Side-chain changes in a minibinder against a DUF7683 domain-containing protein

The starting design was a 71-residue helical minibinder modelled against a DUF7683 domain-containing protein from Bacteroidota.

Target: MKVIRQFNVFDRETDKLVEEILITDFKLEEIKGVIRPSKHDPALYDCYEVEGSLKEYFEGLGYSFDLESKIYFLCCFQDKE

Starting design: GKISEEELLNAIKEGAREYVRENKEESSRSLTVMAIIKKVARKNGYYDYLPTPEVFNEIRDVMIEEKKKLQ

Predicted starting complex, target first:
Amino acid sequence: MKVIRQFNVFDRETDKLVEEILITDFKLEEIKGVIRPSKHDPALYDCYEVEGSLKEYFEGLGYSFDLESKIYFLCCFQDKE
Amino acid sequence: GKISEEELLNAIKEGAREYVRENKEESSRSLTVMAIIKKVARKNGYYDYLPTPEVFNEIRDVMIEEKKKLQ
């Protein structure tokens, strides 16, 4: 199954989804070493809040996060195209 | 057998509305939306369901509209 990996970005004050940031360099086995998925989510299909070690990992890839005003979720969706 | 994907989408929408009615103060962020989608899908025999972005956003919109009705 083909998937889309992206950050869904929410404004903390309005609770609106304000941005969808495509992740083009997603490396599953590296990310599994940074966070511990539940045994029921080995492919990281669930949503994970971007903070702590996960934030630091993606900053190392060149992504930037404004956690004072926004909340970021690492998300996975089916790609039917 | 298993319900159709169209019937599943309708079940997810109703489950999302039901969740909002029971949890008026909860946010409609990605973690909550995905949890509802997966829960309803599993109840209907879809154990590894992964929504498209379109389905995800549609469910989120349903939750937002239901919250407006409760105000």
């Amino acid at each position: 199954m083909k998937v889309i990996r992206q950050f869904n970005v929410f404004d903390r004050e309005t609770d609106k989804l304000v941005e969808e940031i495509l992740i083009t360099d997603f490396k599953l086995e590296e990310i599994k070493g940074v966070i511990r998925p539940s045994k029921h989510d080995p492919a990281l299909y669930d949503c994970y809040e971007v903070e702590g070690s996960l934030k630091e990992y993606f900053e190392g890839l060149g992504y930037s996060f404004d956690l004072e005003s926004k909340i970021y979720f690492l998300c996975c969706f089916q790609d039917k195209e | 057998g298993k319900i159709s994907e169209e019937e599943l989408l309708n079940a997810i929408k109703e489950g999302a509305r039901e969740y909002v009615r029971e949890n008026k103060e909860e946010s409609s962020r990605s973690l909550t939306v995905m949890a509802i989608i997966k829960k309803v899908a599993r109840k209907n025999g879809y154990y590894d369901y992964l929504p498209t972005p379109e389905v995800f956003n549609e469910i989120r919109d349903v939750m937002i509209e239901e919250k407006k009705k409760l105000q």

Binder R29, S30 and L31 sat around the target's F10 and F73, while binder L50, P53 and F56 gathered around target F77. Binder E5, R29 and K38 formed salt bridges with target K80, D15 and D46, respectively. Nothing was measured in a laboratory; every structure and effect was a computed prediction. Each variant changed the binder and was compared with the parent sequence, the best design up to that point.

1. Following L31→W and T52→V, predicted affinity decreased. L31 had packed against target C47 and F73, whereas the bulkier tryptophan reached only F73. V52 kept the contact with target K80 and added Q78, but binder E5 lost its salt bridge to K80. Neither change was kept.

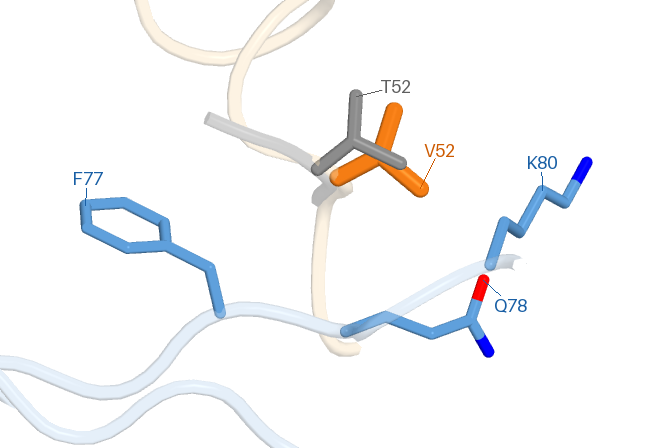
T52→V beside target F77, Q78 and K80, with the old side chain gray, the new one orange and target residues blue. Each close-up shows one of several predicted models, with close polar atoms joined by dashes; the text goes by what most predictions agree on, which may be fewer bonds.

2. Computationally, the binder carrying R29→Y and N57→L bound far less favorably than the parent sequence. R29 had lain against target F10, I71 and F73 while pairing with D15. Tyrosine, rigid and uncharged, held none of these contacts, and new packing between L57 and target L17 apparently could not compensate.

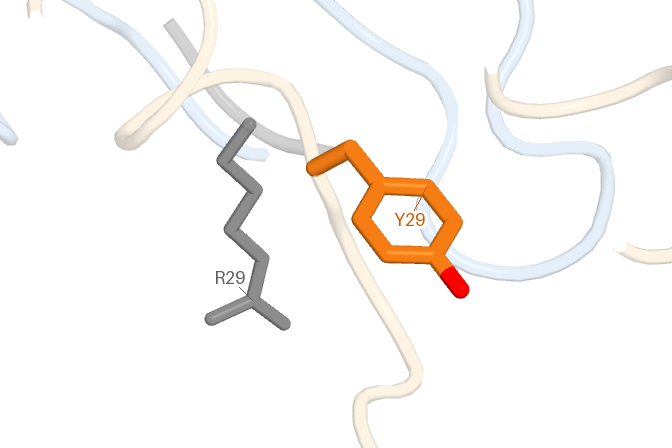
R29→Y, with the old binder laid onto the new pose and no target residue near enough to draw.

3. With L31→I and R60→K, modelled binding was essentially unaffected. Isoleucine, the same size as leucine, preserved the contacts with target C47 and F73. K60 exchanged arginine's packing on target F10 and hydrogen bond to the D15 backbone for contact with L17. The parent sequence was retained.

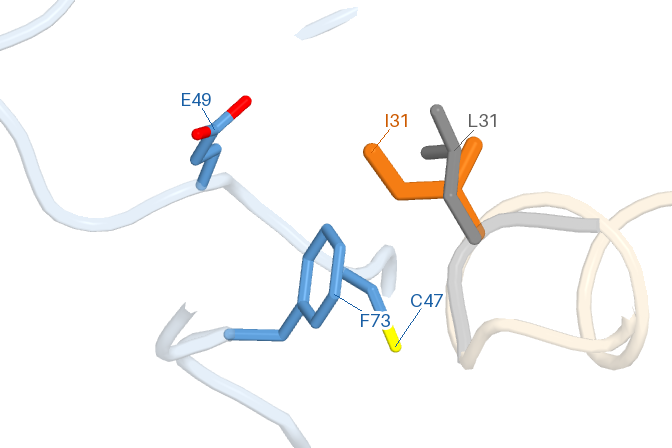
L31→I beside target C47, E49 and F73.

4. Predicted affinity after S28→Y and S30→Y fell sharply. The serines had hydrogen-bonded to target D15 and N8, respectively, and both bonds disappeared. Y30 spread across target F10, C47, F73, C75 and F77, but binder R29 lost its hydrophobic packing, suggesting that the large ring displaced its neighbor.

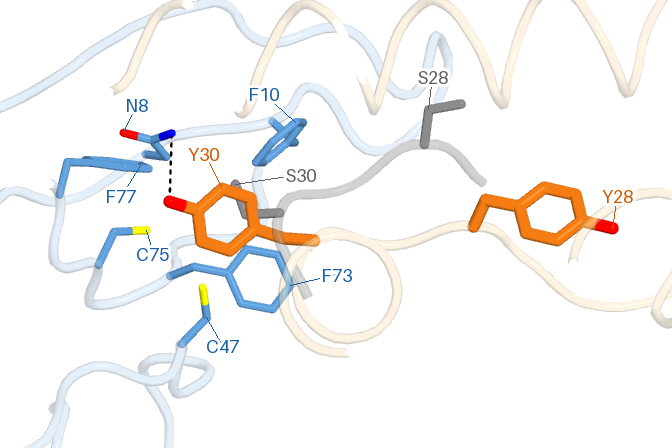
S30→Y and S28→Y with target N8, F10, C47, F73, C75 and F77.

5. The binder carrying M34→R and N57→R was computed to bind far more favorably. M34 had touched target C47 and F77; arginine instead ran along Y45, D46 and C47 and formed a salt bridge with D46. N57 had only grazed target L17 and E20, whereas R57 paired with E20. Matching these two acidic residues probably explained the gain, although the shares could not be separated. This variant became the parent sequence.

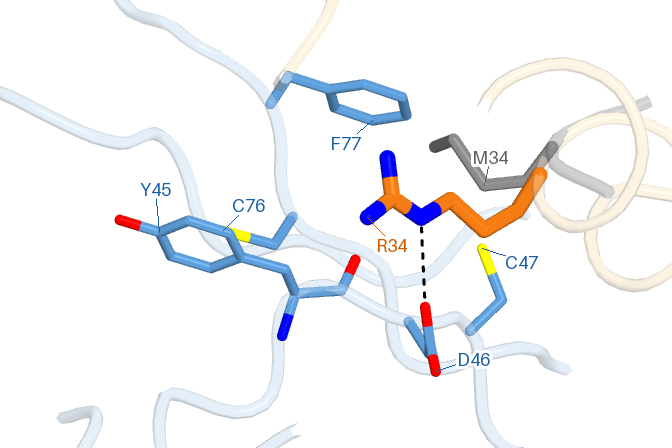
M34→R beside target Y45, D46, C47, C76 and F77.

6. With R34→K and P53→E, predicted binding suffered greatly. The shorter lysine hydrogen-bonded to the backbone of target Y45 and C76 but lost the D46 salt bridge. P53 had packed on target I4 and F77. Glutamate kept F77 and bonded to Q6, yet placed a negative charge near target E20, a likely source of repulsion.

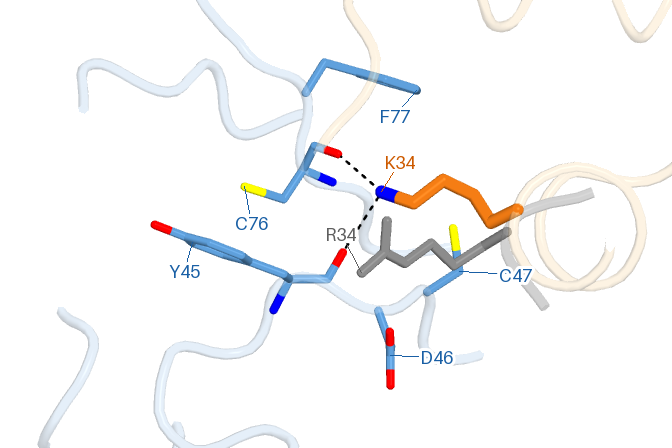
R34→K beside target Y45, D46, C47, C76 and F77.

7. Following E5→R and R34→K, modelled affinity decreased. Position 5 switched its salt bridge from target K80 to E81, while K34 again bonded to backbone rather than to target D46. The repeated decline suggested that position 34 needed arginine's reach as well as its charge, though lysine was never tested alone.

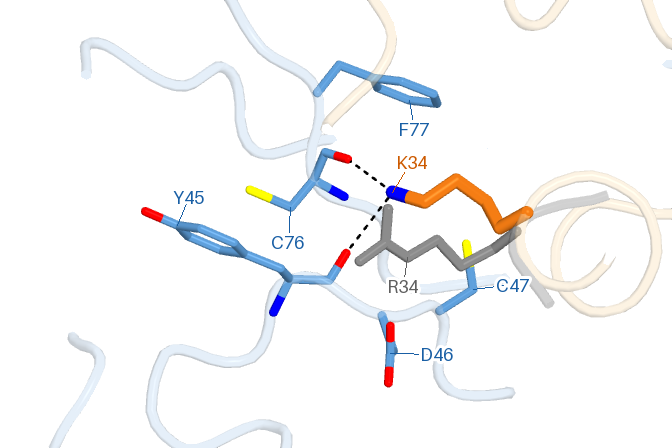
R34→K with target Y45, D46, C47, C76 and F77.

8. Computationally, the F56→L and R60→G variant compared very unfavorably with the parent sequence. Leucine still touched target F77, albeit without an aromatic ring. Glycine, which has no side chain and tends to destabilize helices, gave up the contacts with target F10 and D15. Binder R34 also lost its bridge to target D46.

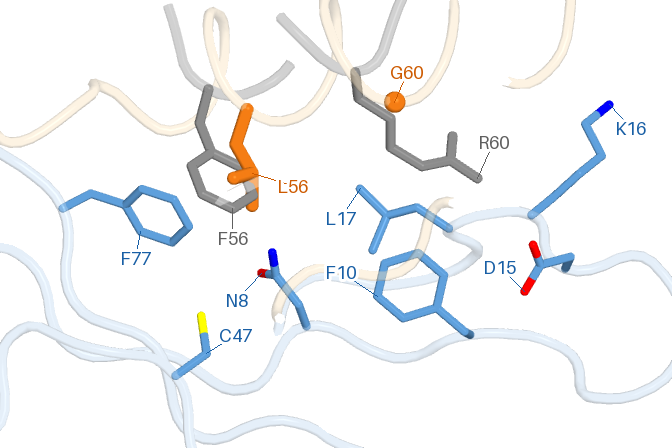
F56→L and R60→G with target N8, F10, D15, K16, L17, C47 and F77.

9. With D48→M and L50→S, predicted binding suffered severely, and no reliable pose emerged. D48 had been peripheral, but L50 had nestled among target M1, V3, Y45, C76, F77 and Q78. A small polar serine would probably have left this largely hydrophobic site unfilled.

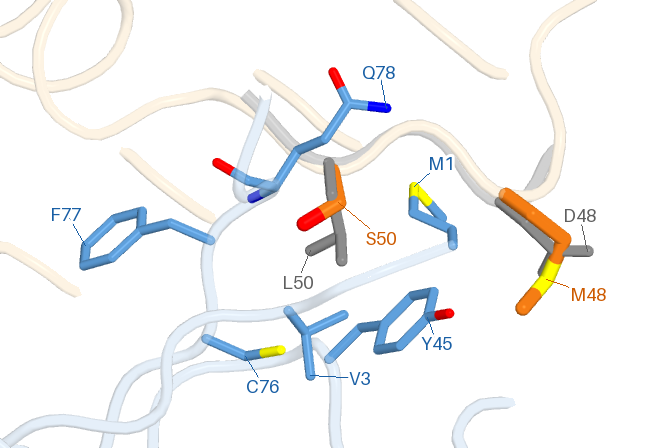
L50→S and D48→M, laid onto the earlier pose, near target M1, V3, Y45, C76, F77 and Q78.

10. Predicted affinity after D48→G and R60→H was roughly maintained. Glycine gave up only faint contacts with target M1 and Y45. Histidine kept the packing on target F10, added K16 and L17, and moved the backbone hydrogen bond from D15 to L17, plausibly a fair exchange. The parent sequence stayed in place.

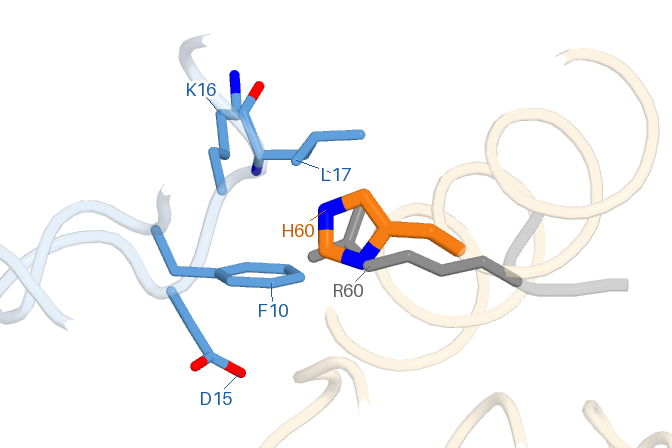
R60→H beside target F10, D15, K16 and L17.

11. The binder carrying R29→F and T52→I was computed to bind much less favorably. F29 made only a hydrogen bond from its backbone to target D15, losing arginine's salt bridge and packing. I52 added target Q78 to its K80 contact. As in variant 2, an aromatic ring seemed a poor substitute for R29.

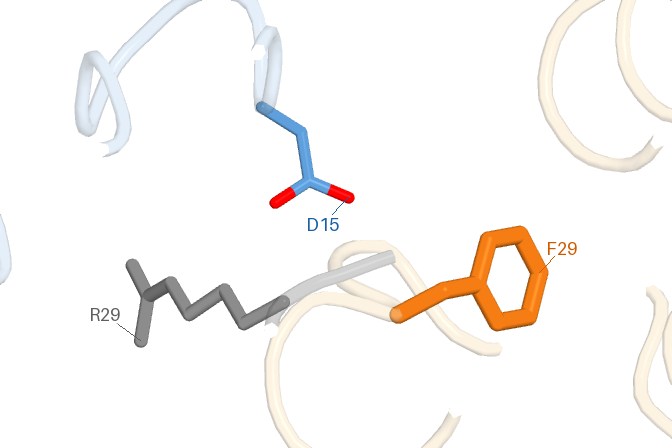
R29→F beside target D15, with the old binder laid onto the new pose.

12. With K38→R and R60→Q, modelled binding suffered heavily. R38 retained the salt bridge to target D46 but not the packing against it. Q60 still touched target F10 but lost the D15 backbone bond and, unlike lysine or histidine, gained no hold on L17. These modest differences did not fully explain the drop.

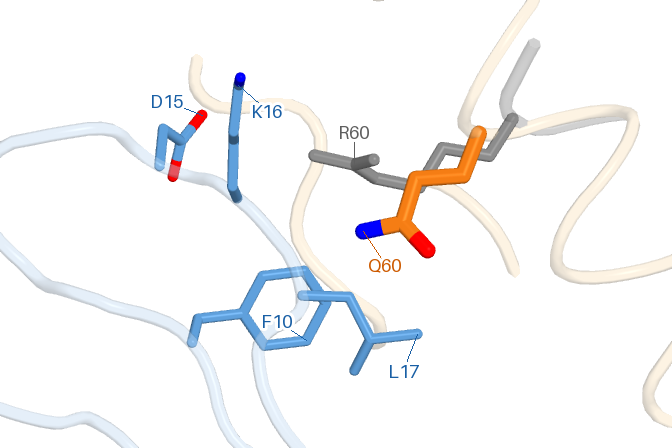
R60→Q beside target F10, D15, K16 and L17.

13. Following R29→K and L50→P, predicted affinity decreased steeply, and the binder could not be placed with confidence. Lysine preserved the charge that had paired with target D15. Proline, being short and restrictive to the backbone, probably could not fill leucine's site between target Y45 and F77.

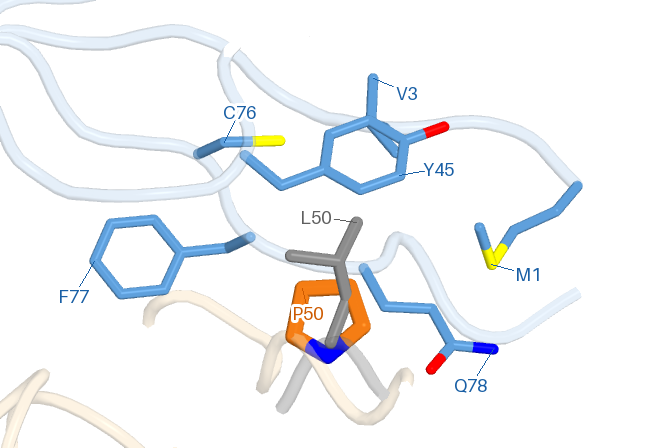
L50→P beside target M1, V3, Y45, C76, F77 and Q78.

14. Computationally, the binder carrying R42→T and P53→V bound more favorably than the parent sequence. Neither residue at position 42 had a stable target contact, and V53 kept proline's packing on target F77 while losing I4. The contacts did not explain the gain; an effect on the binder's own helices was possible. Both changes were carried forward.

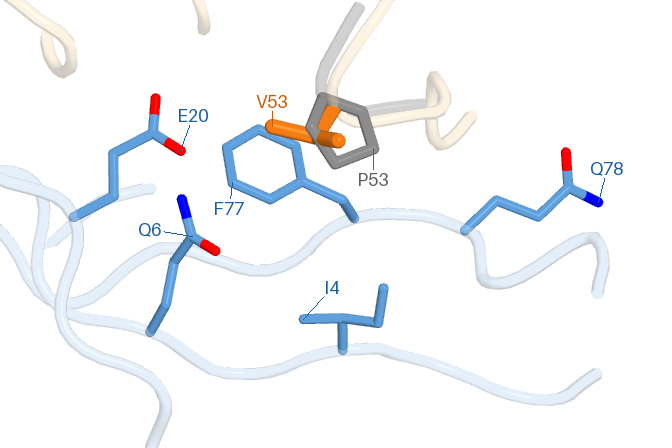
P53→V beside target I4, Q6, E20, F77 and Q78.

15. With K38→H and L50→T, predicted binding suffered greatly, leaving no dependable pose. Histidine, mostly neutral, was unlikely to reproduce lysine's salt bridge with target D46. Threonine, like serine and proline before it, probably offered too little hydrophobic bulk for the site beside target F77.

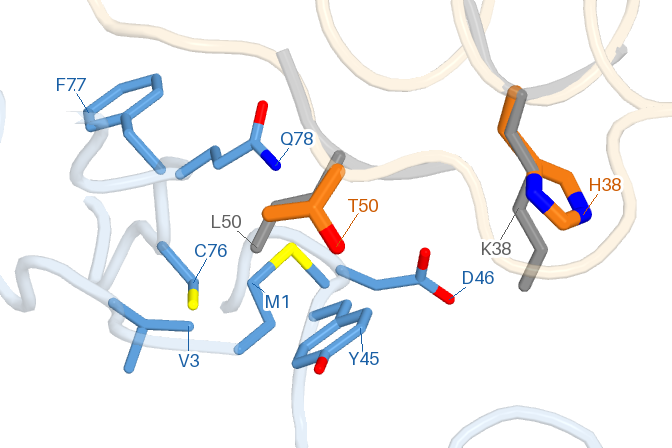
L50→T and K38→H, laid onto the earlier pose, near target M1, V3, Y45, D46, C76, F77 and Q78.

16. Modelled affinity after R29→K and K38→M fell sharply. K29 reproduced arginine's contacts with target F10, D15, I71 and F73, including the salt bridge, whereas the uncharged M38 lost target D46 altogether. This pointed toward position 38, although a cost from K29 could not be excluded.

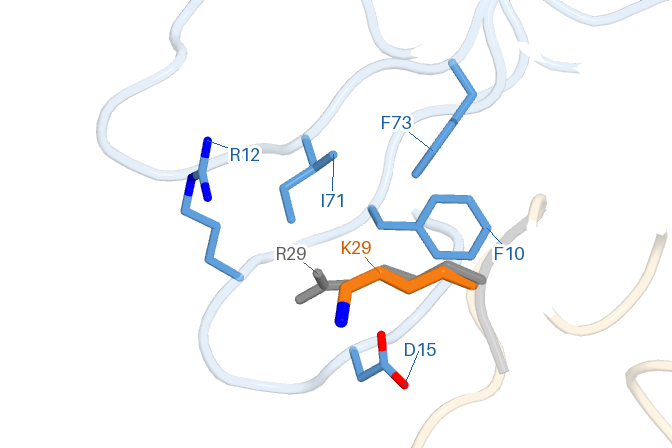
R29→K beside target F10, R12, D15, I71 and F73.

The best design was variant 14, which carried M34→R, R42→T, P53→V and N57→R. It had a confidently modelled interface and was predicted to bind far better than the starting design.

Final design: GKISEEELLNAIKEGAREYVRENKEESSRSLTVRAIIKKVATKNGYYDYLPTVEVFREIRDVMIEEKKKLQ

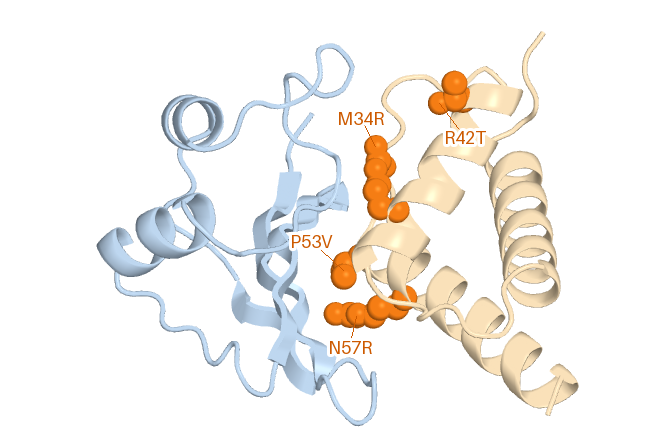
The whole final complex, with the target pale blue, the binder pale orange and side chains that differ from the start as orange spheres.

Because changes came in pairs, single-position preferences remained inferences. The predictions favored hydrophobic packing flanked by positive charges: leucine at binder position 50 in the site around target Y45 and F77, with V53 and F56 also on F77, and R29, R34, K38 and R57 meeting target D15, D46 and E20. They also favored a small, hydrogen-bonding S30 beside target N8 and a mid-sized aliphatic residue at 31 against target C47 and F73. Position 60 accepted arginine, lysine or histidine, each engaging the target's D15–L17 loop. The predictions argued against aromatic rings at 28 to 31, lysine at 34, replacement of K38, smaller or polar residues at 50, an acid at 53 near target E20, and glycine or glutamine at 60.